Mutational analysis of a nanobody designed against an archaeal DUF2769 domain-containing protein

The target was a DUF2769 domain-containing protein from Archaea: MEGMKDMSEEERTQAIEKIKEVCKTFCGECPSYKGTGETELAFCALGKSNAIKEEKGCLCPSCPITGQMSLRWNYYCTRGAGKEQSAAGNAEK

The starting nanobody, numbered sequentially along its chain, was: QVKLEESGGGSVQTGGSLRLTCAASGRTSGINTYGWFRQAPGKEREFVSGINIKYGRRGYADSVKGRFTISRDNAKNTVDLQMNSLKPEDTAIYYCAAYAITMYHYYIHIETYWGQGTQVTVSS

Here is the predicted structure of the unmutated complex.
């Protein structure tokens, strides 16, 4: 938590790109993601998609990124990042 | 550092079952997720199933949902894939993967470990 303001924008961008490489295997292959025209990833950290509208199944529970972040929600692509879902009081899955 | 060894592959007829086991050894304390992947001849490797160690949450590709079950034995450091109702299109080399991720603020280190693969052949 402390130290986020000490990182350069380049370091933050590189960290997000490393996360997205894993996301390609999970979110990128997700039934809710495919066919939507969406090209972004890492919704669990970055916020919901503007393109994904339907919840057709979710691979996030088995994703190593949400596991490492101790996130316990689903459908970050349609419902928002972990922080947003926590604030909304969404049910944990 | 982490070694993954798959076993349980073989040949079966359509409708048959196989159980794959991935045994992890070495410095496994940092692994948070295991996955099974497969690669059929002429195709790219694809996700089959995964399991989160801490919360036990599991995921499946649509093509195997309802037929395959992933499970974890913490004491043995193994992850199994029970494959039922096998079809010829399930023919592939199956790989175990393990993800070890360290995240401190924006510092991220990701290690992915792969096994050597085990052949599954489903005849019609």
């Amino acid at each position: 938590m402390e130290g986020m303001k000490d990182m350069s924008e380049e370091e933050r961008t590189q960290a997000i790109e490393k996360i997205k490489e894993v996301c390609k295997t999970f979110c990128g292959e997700c039934p809710s993601y495919k066919g939507t025209g969406e090209t972004e990833l890492a919704f669990c950290a970055l916020g919901k998609s503007n393109a994904i509208k339907e919840e057709k199944g979710c691979l996030c529970p088995s994703c190593p990124i949400t596991g490492q972040m101790s996130l316990r929600w689903n459908y970050y692509c349609t419902r928002g990042a972990g922080k947003e879902q926590s604030a909304a009081g969404n049910a944990e899955k | 550092q982490v070694k993954l060894e798959e076993s349980g592959g073989g040949s079966v007829q359509t409708g048959g079952s196989l159980r794959l086991t991935c045994a992890a050894s070495g410095r496994t304390s940092g692994i948070n997720t295991y996955g099974w992947f497969r690669q059929a001849p002429g195709k790219e490797r694809e996700f089959v199933s995964g399991i989160n160690i801490k919360y036990g949450r599991r995921g499946y590709a649509d093509s195997v949902k309802g037929r395959f079950t992933i499970s974890r034995d913490n004491a043995k450091n193994t992850v199994d894939l029970q494959m039922n109702s096998l079809k010829p299109e399930d023919t592939a080399i199956y790989y175990c993967a393990a993800y070890a991720i360290t995240m401190y603020h924006y510092y991220i280190h990701i290690e992915t470990y792969w096994g050597q693969g085990t052949q599954v052949t489903v005849s019609s």

All structures and binding outcomes described here were predicted by computation, and none was measured.

Relative to the starting design, R58->F + Y99->V was predicted to disfavor complex formation. Binder Y99 in CDR3 had rested against target F26 and P64, whereas R58 in CDR2 only grazed target P61 and S62. The mutant could not be placed reliably, possibly because valine was too short to replace the ring. The starting design remained the current lead.

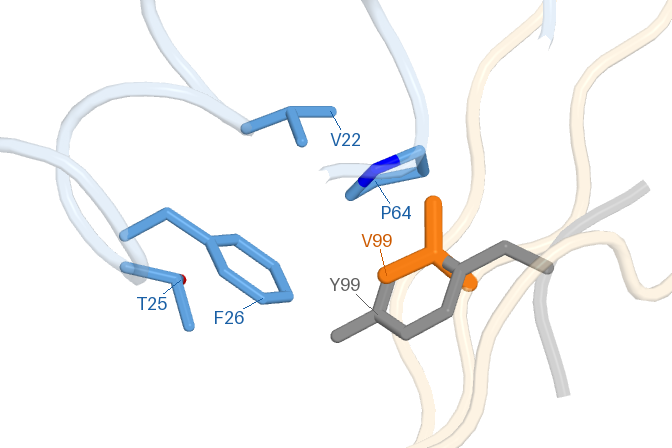
Binder Y99->V beside target V22, T25, F26 and P64, with the old side chain in gray, the new one in orange and target residues in blue. Throughout, dashed lines are the polar contacts of just the one model drawn; only those that persist from model to model count as bonds in the text.

By the model's reckoning, the R58->H + Y106->D mutant was about as good a binder as the current lead. Binder Y106 in CDR3 had contacted target M4, M7 and R12, while the aspartate sat near the like charge of target E11. Position 58 stayed marginal. Binder R57 gained a hydrogen bond to target N74, and binder K54 lost one to target S70. The tyrosine's packing appeared dispensable.

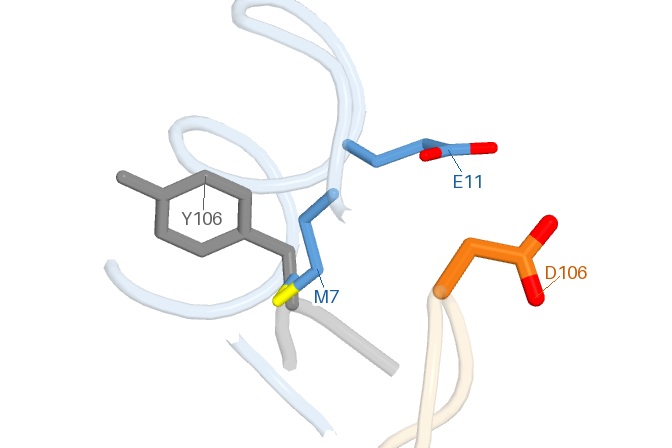
Binder Y106->D near target M7 and E11, with the old binder superimposed on the new pose.

The R57->Y + Y99->D + Y106->W mutant was computed to bind far less strongly than the current lead. Binder R57 in CDR2 had lain against target P61 and R72 and hydrogen-bonded to the backbone of L71. No dependable complex emerged. A carboxylate facing nonpolar target F26 and P64 was a plausible cause, although the three mutations were not separated.

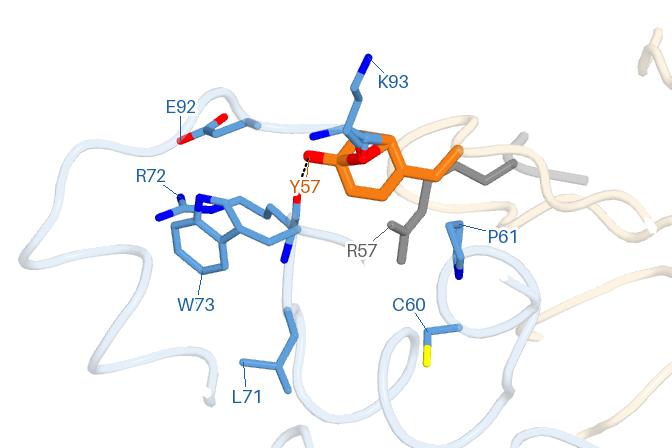
Binder R57->Y with target P61, L71, R72 and W73.

R58->G + G59->I + Y99->K was predicted to impair binding severely. Binder G59 in CDR2 had been in slight contact with target S62, and the mutant had no well-defined binding mode. Isoleucine may have crowded that spot, and lysine would have brought a charge to the nonpolar patch formerly covered by binder Y99.

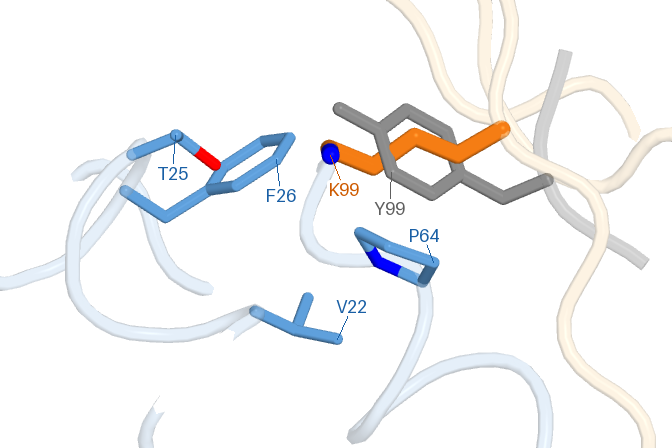
Binder Y99->K with target V22, T25, F26 and P64.

When R58->T + I101->V + I108->L was set against the current lead, its modelled binding was essentially indistinguishable. In CDR3, V101 kept contact with target P64 and Q68 but lost target I65 and a backbone hydrogen bond to Q68. Binder L108 kept target I19 while losing A15 and a backbone hydrogen bond to K18. These exchanges may have been tolerated because both side chains stayed hydrophobic, but the mutant was not retained.

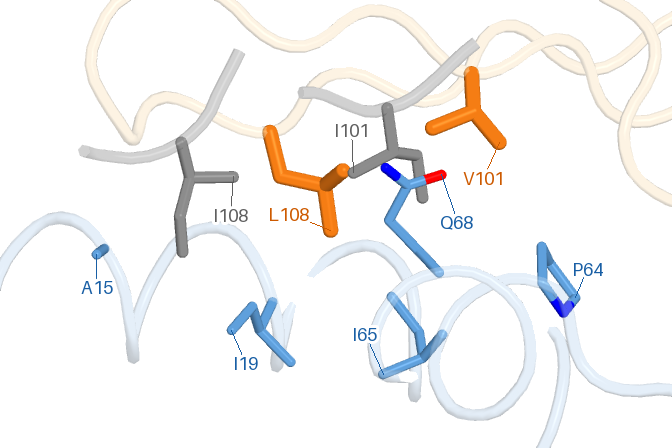
Binder I101->V + I108->L with target A15, I19, P64, I65 and Q68.

Introducing Y55->D + Y106->F left predicted binding about the same. Binder Y55 in CDR2 had leaned on target S70 and R72, but the aspartate found no lasting partner. Binder F106 lay against target M7 and E11, and the bond from binder K54 to target S70 disappeared. These CDR2 contacts therefore seemed to contribute little, and the current lead was kept.

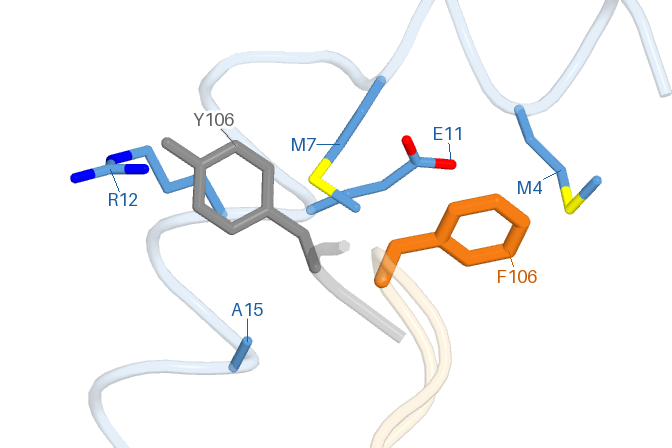
Binder Y106->F with target M4, M7, E11 and R12.

Relative to the current lead, G59->H + Y107->W seemed in the prediction to disfavor complex formation strongly. The mutant could not be positioned with confidence. Binder Y107 in CDR3 had made no persistent contact and G59 had only brushed target S62, so lost contacts did not explain the result. Position 59 may have required the small size or backbone flexibility of glycine.

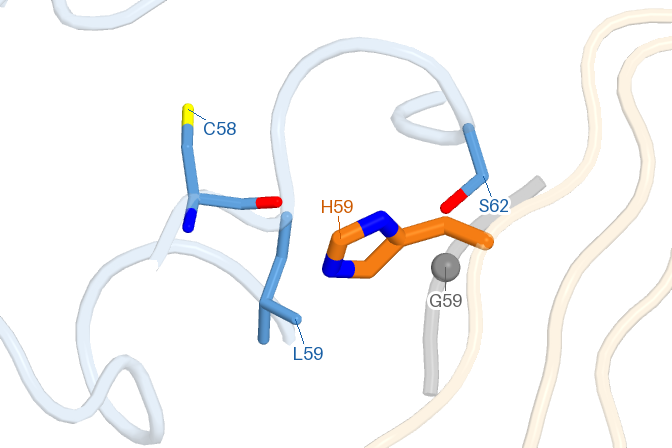
Binder G59->H with target C58, L59 and S62.

The model rated G59->L + Y106->D + I110->Y a far weaker binder than the current lead. Binder I110 in CDR3 had touched target K18 and V22, and the new complex was too uncertain to interpret. Because Y106->D had been tolerated earlier, the other two mutations were likelier causes. Isoleucine, histidine and leucine at binder position 59 had each accompanied a large loss, though never as the sole mutation.

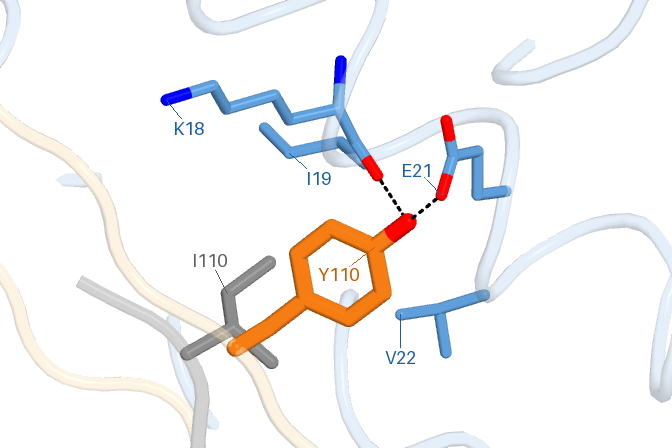
Binder I110->Y with target K18, I19, E21 and V22.

The N32->G + Y106->E mutant was computed to bind about as strongly as the current lead, which it did not replace. Binder N32 in CDR1 had contacted target P64 and hydrogen-bonded to its backbone and to target Q68, whereas glycine made no stable contact. Binder E106 lay against target E11. The asparagine's hydrogen bonds apparently added little, as is common where water can substitute for them.

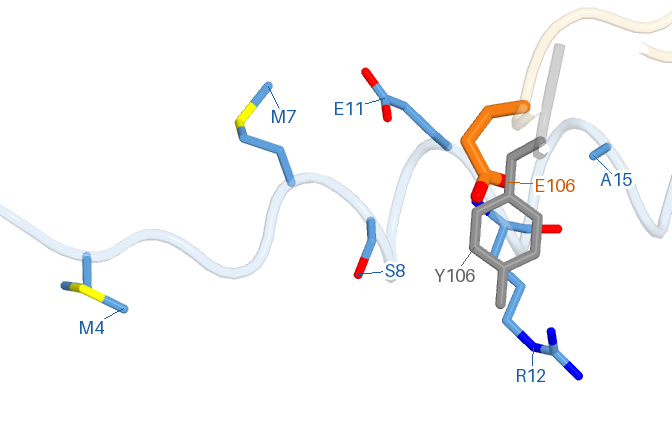
Binder Y106->E with target M4, M7, E11 and R12.

N52->Y + Y99->W improved predicted binding, and this mutant became the current lead. In CDR2, N52 had scarcely reached target P61 and G67, but Y52 covered S62, P64 and G67 and hydrogen-bonded to Q68. Binder W99 kept target F26 and P64 and extended to V22 and T25. Both larger rings probably filled the interface more completely, although their contributions could not be separated. Elsewhere, binder T33 gained a hydrogen bond to the backbone of target S62, and framework F37 and R45 met target E29. Binder N32 lost its hold on target P64, and binder K54 its bond to target S70.

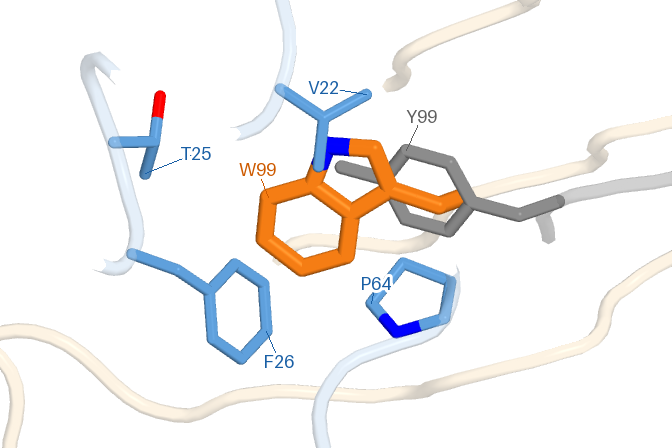
Binder Y99->W with target V22, T25, F26 and P64.

Set against the current lead, K54->R + Y55->R + I108->F showed inferior modelled binding. Binder position 54 remained disengaged, while R55 brought a positive charge close to target R72. Binder F108 contacted target K18 and I19 and exchanged A15 for I65. The bond from binder T33 to target S62 was lost, as were the contacts of binder R45 with target E29 and K34. Charge repulsion was one possible explanation.

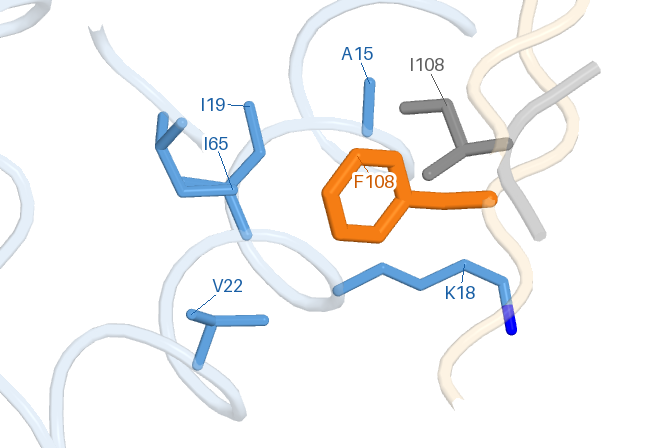
Binder I108->F with target A15, K18, I19, V22 and I65.

Introducing T33->S + R58->T + I108->F raised predicted binding, and all three mutations were carried forward. Their own contacts did not explain the gain, since the partners were unchanged. In CDR1, S33 still bonded to the backbone of target S62 and touched P64, binder T58 stayed peripheral, and binder F108 met target A15, K18 and I19. The nanobody may instead have seated differently: framework Y60 formed a main-chain hydrogen bond with target C58, and binder N32 regained target P64, although some contacts with target E29 and Q68 were lost. The result also suggested that F108 had not been the main liability in the preceding mutant.

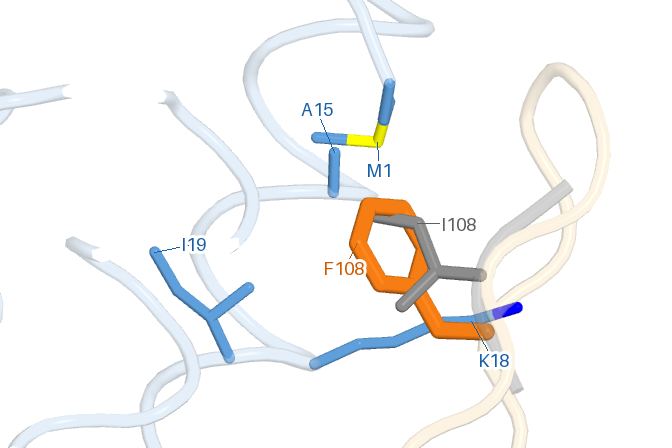
Binder I108->F with target M1, A15, K18 and I19.

Relative to the current lead, N32->F + S33->D + Y52->N was expected to disfavor complex formation greatly. All three binder positions had engaged the target stretch from S62 to G67, and the mutant yielded no trustworthy arrangement. Removing the tyrosine ring probably sacrificed packing, while a bulky phenylalanine and a charged aspartate may have fitted poorly beside target P64.

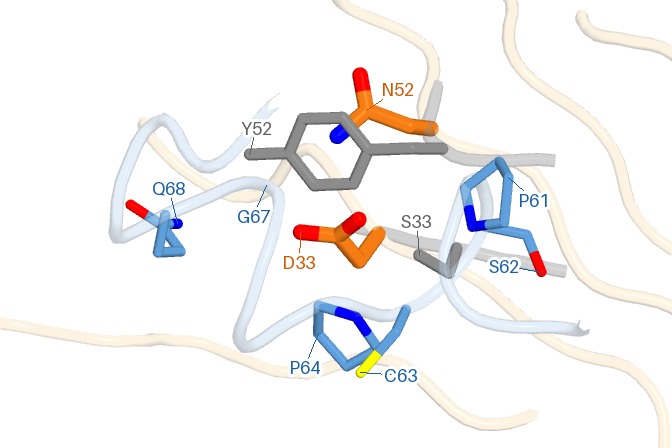
Binder Y52->N + S33->D with target P61, S62, P64, G67 and Q68.

By the model's estimate, I101->T + Y106->L was a much weaker binder than the current lead. Binder I101 had nestled among target V22, P64 and I65, whereas Y106 touched only target M7. The mutant's placement was unresolved. Since position 106 had accepted several replacements, the likelier cause was the polar hydroxyl of threonine in a hydrophobic site.

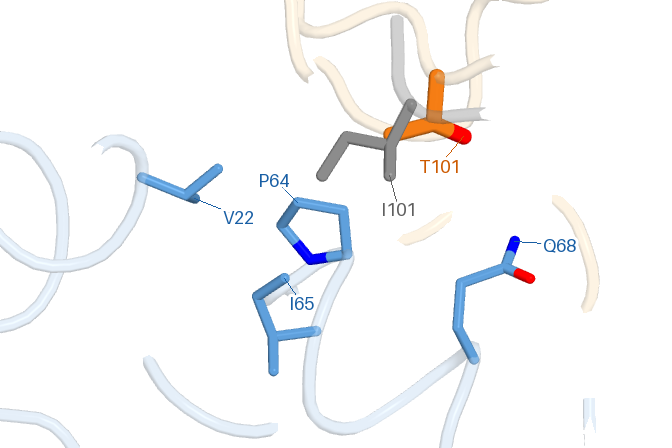
Binder I101->T with target V22, P64, I65 and Q68, the mutant superimposed on the earlier design's pose.

The I101->V + I110->F mutant was computed to bind more strongly than the current lead and replaced it. Binder V101, similar in shape to threonine but nonpolar, kept target V22 and P64 and made a backbone hydrogen bond to Q68. Binder I110 had reached only target V22, whereas F110 spanned E21, V22 and T25. Binder F108 shifted from target A15 to V22, and binder T112 met target T25. Broader coverage of this helix by the new ring was a reasonable explanation, though neither mutation was tested alone.

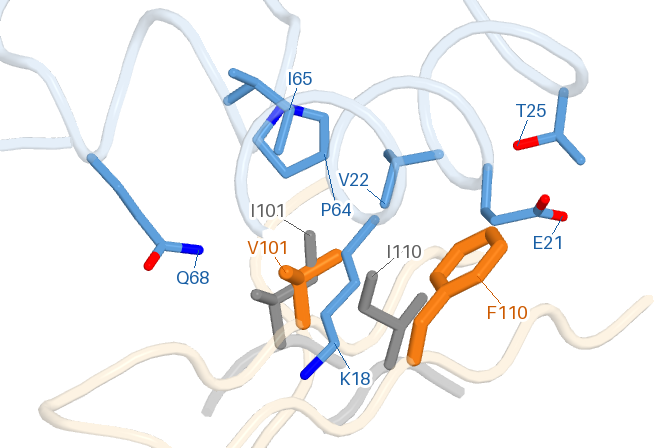
Binder I101->V + I110->F with target E21, V22, T25, P64 and Q68.

S33->R + Y52->K sharply impaired predicted binding. Binder S33 had hydrogen-bonded to the backbone of target S62, and binder Y52 had lain across target S62, P64 and G67. No credible complex was obtained. Two long, positively charged side chains were probably poor substitutes for a small hydroxyl group and a flat ring so close to the target's main chain.

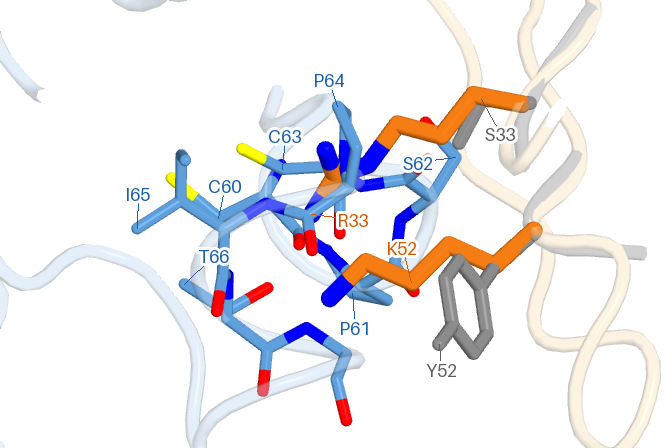
Binder Y52->K + S33->R with target S62, P64 and G67, the mutant superimposed on the earlier design's pose.

When S33->V + R57->V was compared with the current lead, its computed binding was far inferior. Valine lacked the hydroxyl that binder S33 could offer to the backbone of target S62. Binder R57 had rested on target P61 despite the nearby positive charge of target R72. The mutant's orientation was uncertain, but any relief of that repulsion was apparently outweighed by lost hydrogen bonding or packing.

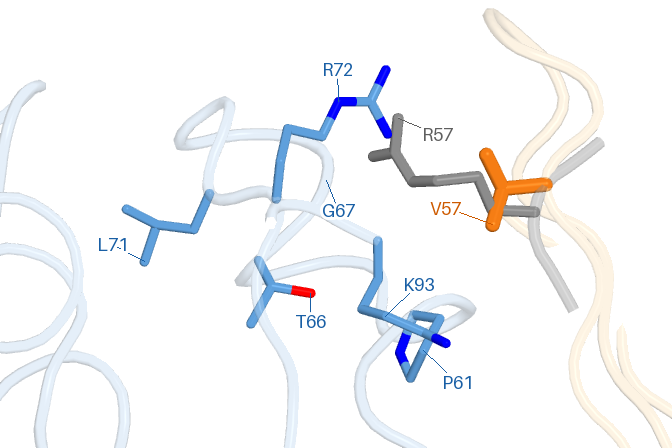
Binder R57->V with target P61, G67, L71 and R72.

Introducing W99->F + F108->H lowered predicted binding substantially. Binder F99 still touched target T25, F26 and P64 but, lacking the indole NH, lost the hydrogen bond to T25. The more polar H108 left target K18 and V22 for A15. Binder V101 and F110 also lost target V22 and E21, respectively. Poorer coverage around target V22 may have driven the decline, which new contacts such as binder M103 with target M4 did not offset.

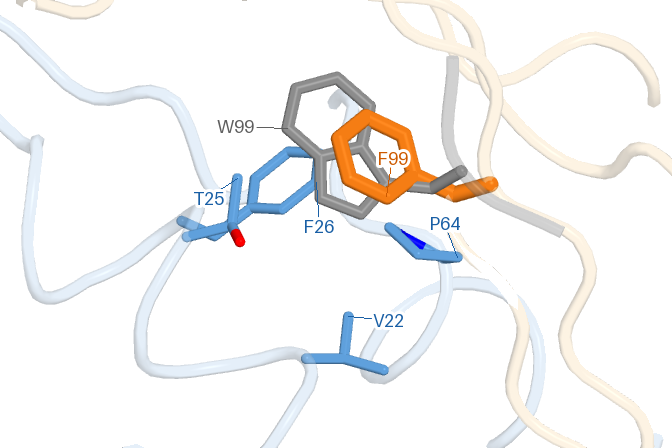
Binder W99->F with target V22, T25, F26 and P64.

Relative to the current lead, F108->L + F110->I appeared in the model to disfavor complex formation. Binder L108 retained only target K18, and binder I110 only target V22. Target T25 lost its hydrogen bond with binder W99 and its contact with binder T112. Gains elsewhere, including a bond from binder Y52 to target Q68, did not compensate. The two aromatic rings probably covered the helix better than the smaller aliphatic pair.

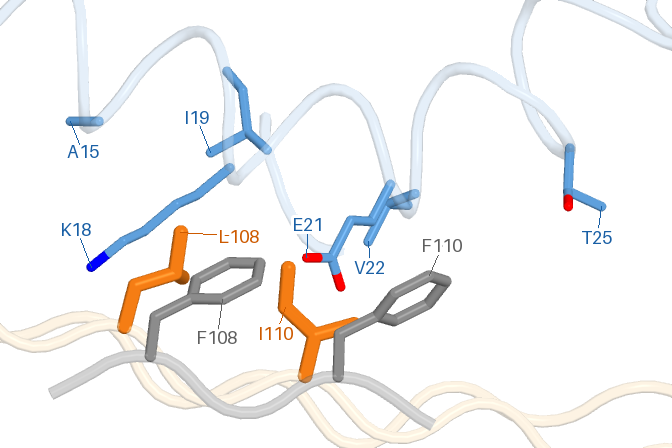
Binder F110->I + F108->L with target K18, E21, V22 and T25.

The best design overall carried T33->S + N52->Y + R58->T + Y99->W + I101->V + I108->F + I110->F. It was predicted to bind far better than the starting design, and its interface was modelled with moderate confidence.

Its sequence was: QVKLEESGGGSVQTGGSLRLTCAASGRTSGINSYGWFRQAPGKEREFVSGIYIKYGRTGYADSVKGRFTISRDNAKNTVDLQMNSLKPEDTAIYYCAAWAVTMYHYYFHFETYWGQGTQVTVSS

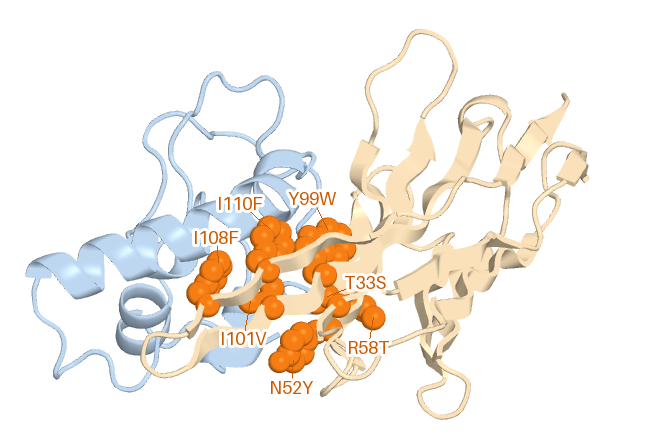
The whole final complex, with the target in pale blue, the binder in pale orange and side chains that differ from the start as orange spheres.

Taken together, the predictions favored a binder that covered target V22, T25, F26 and P64 with aromatic and other nonpolar side chains, although every positional preference was inferred from combined mutations. In CDR3 this meant tryptophan at 99 for both packing and a hydrogen bond, valine or isoleucine at 101, and phenylalanines at 108 and 110 along the target helix from K18 to T25. The target stretch from S62 to G67 was best matched by tyrosine at binder position 52 and a small hydroxyl residue at 33, with binder R57 and G59 retained. The unmutated framework also took part, with F47 against target F26, E29 and L59, and E44 and R45 forming salt bridges with target K34 and E29, respectively. Binder positions 58 and 106 were comparatively permissive. The predictions argued against small or charged residues at binder position 99, polar ones at 101 and 108, bulk at 59, loss of the hydroxyl at 33 or the ring at 52, and additional positive charge near target R72.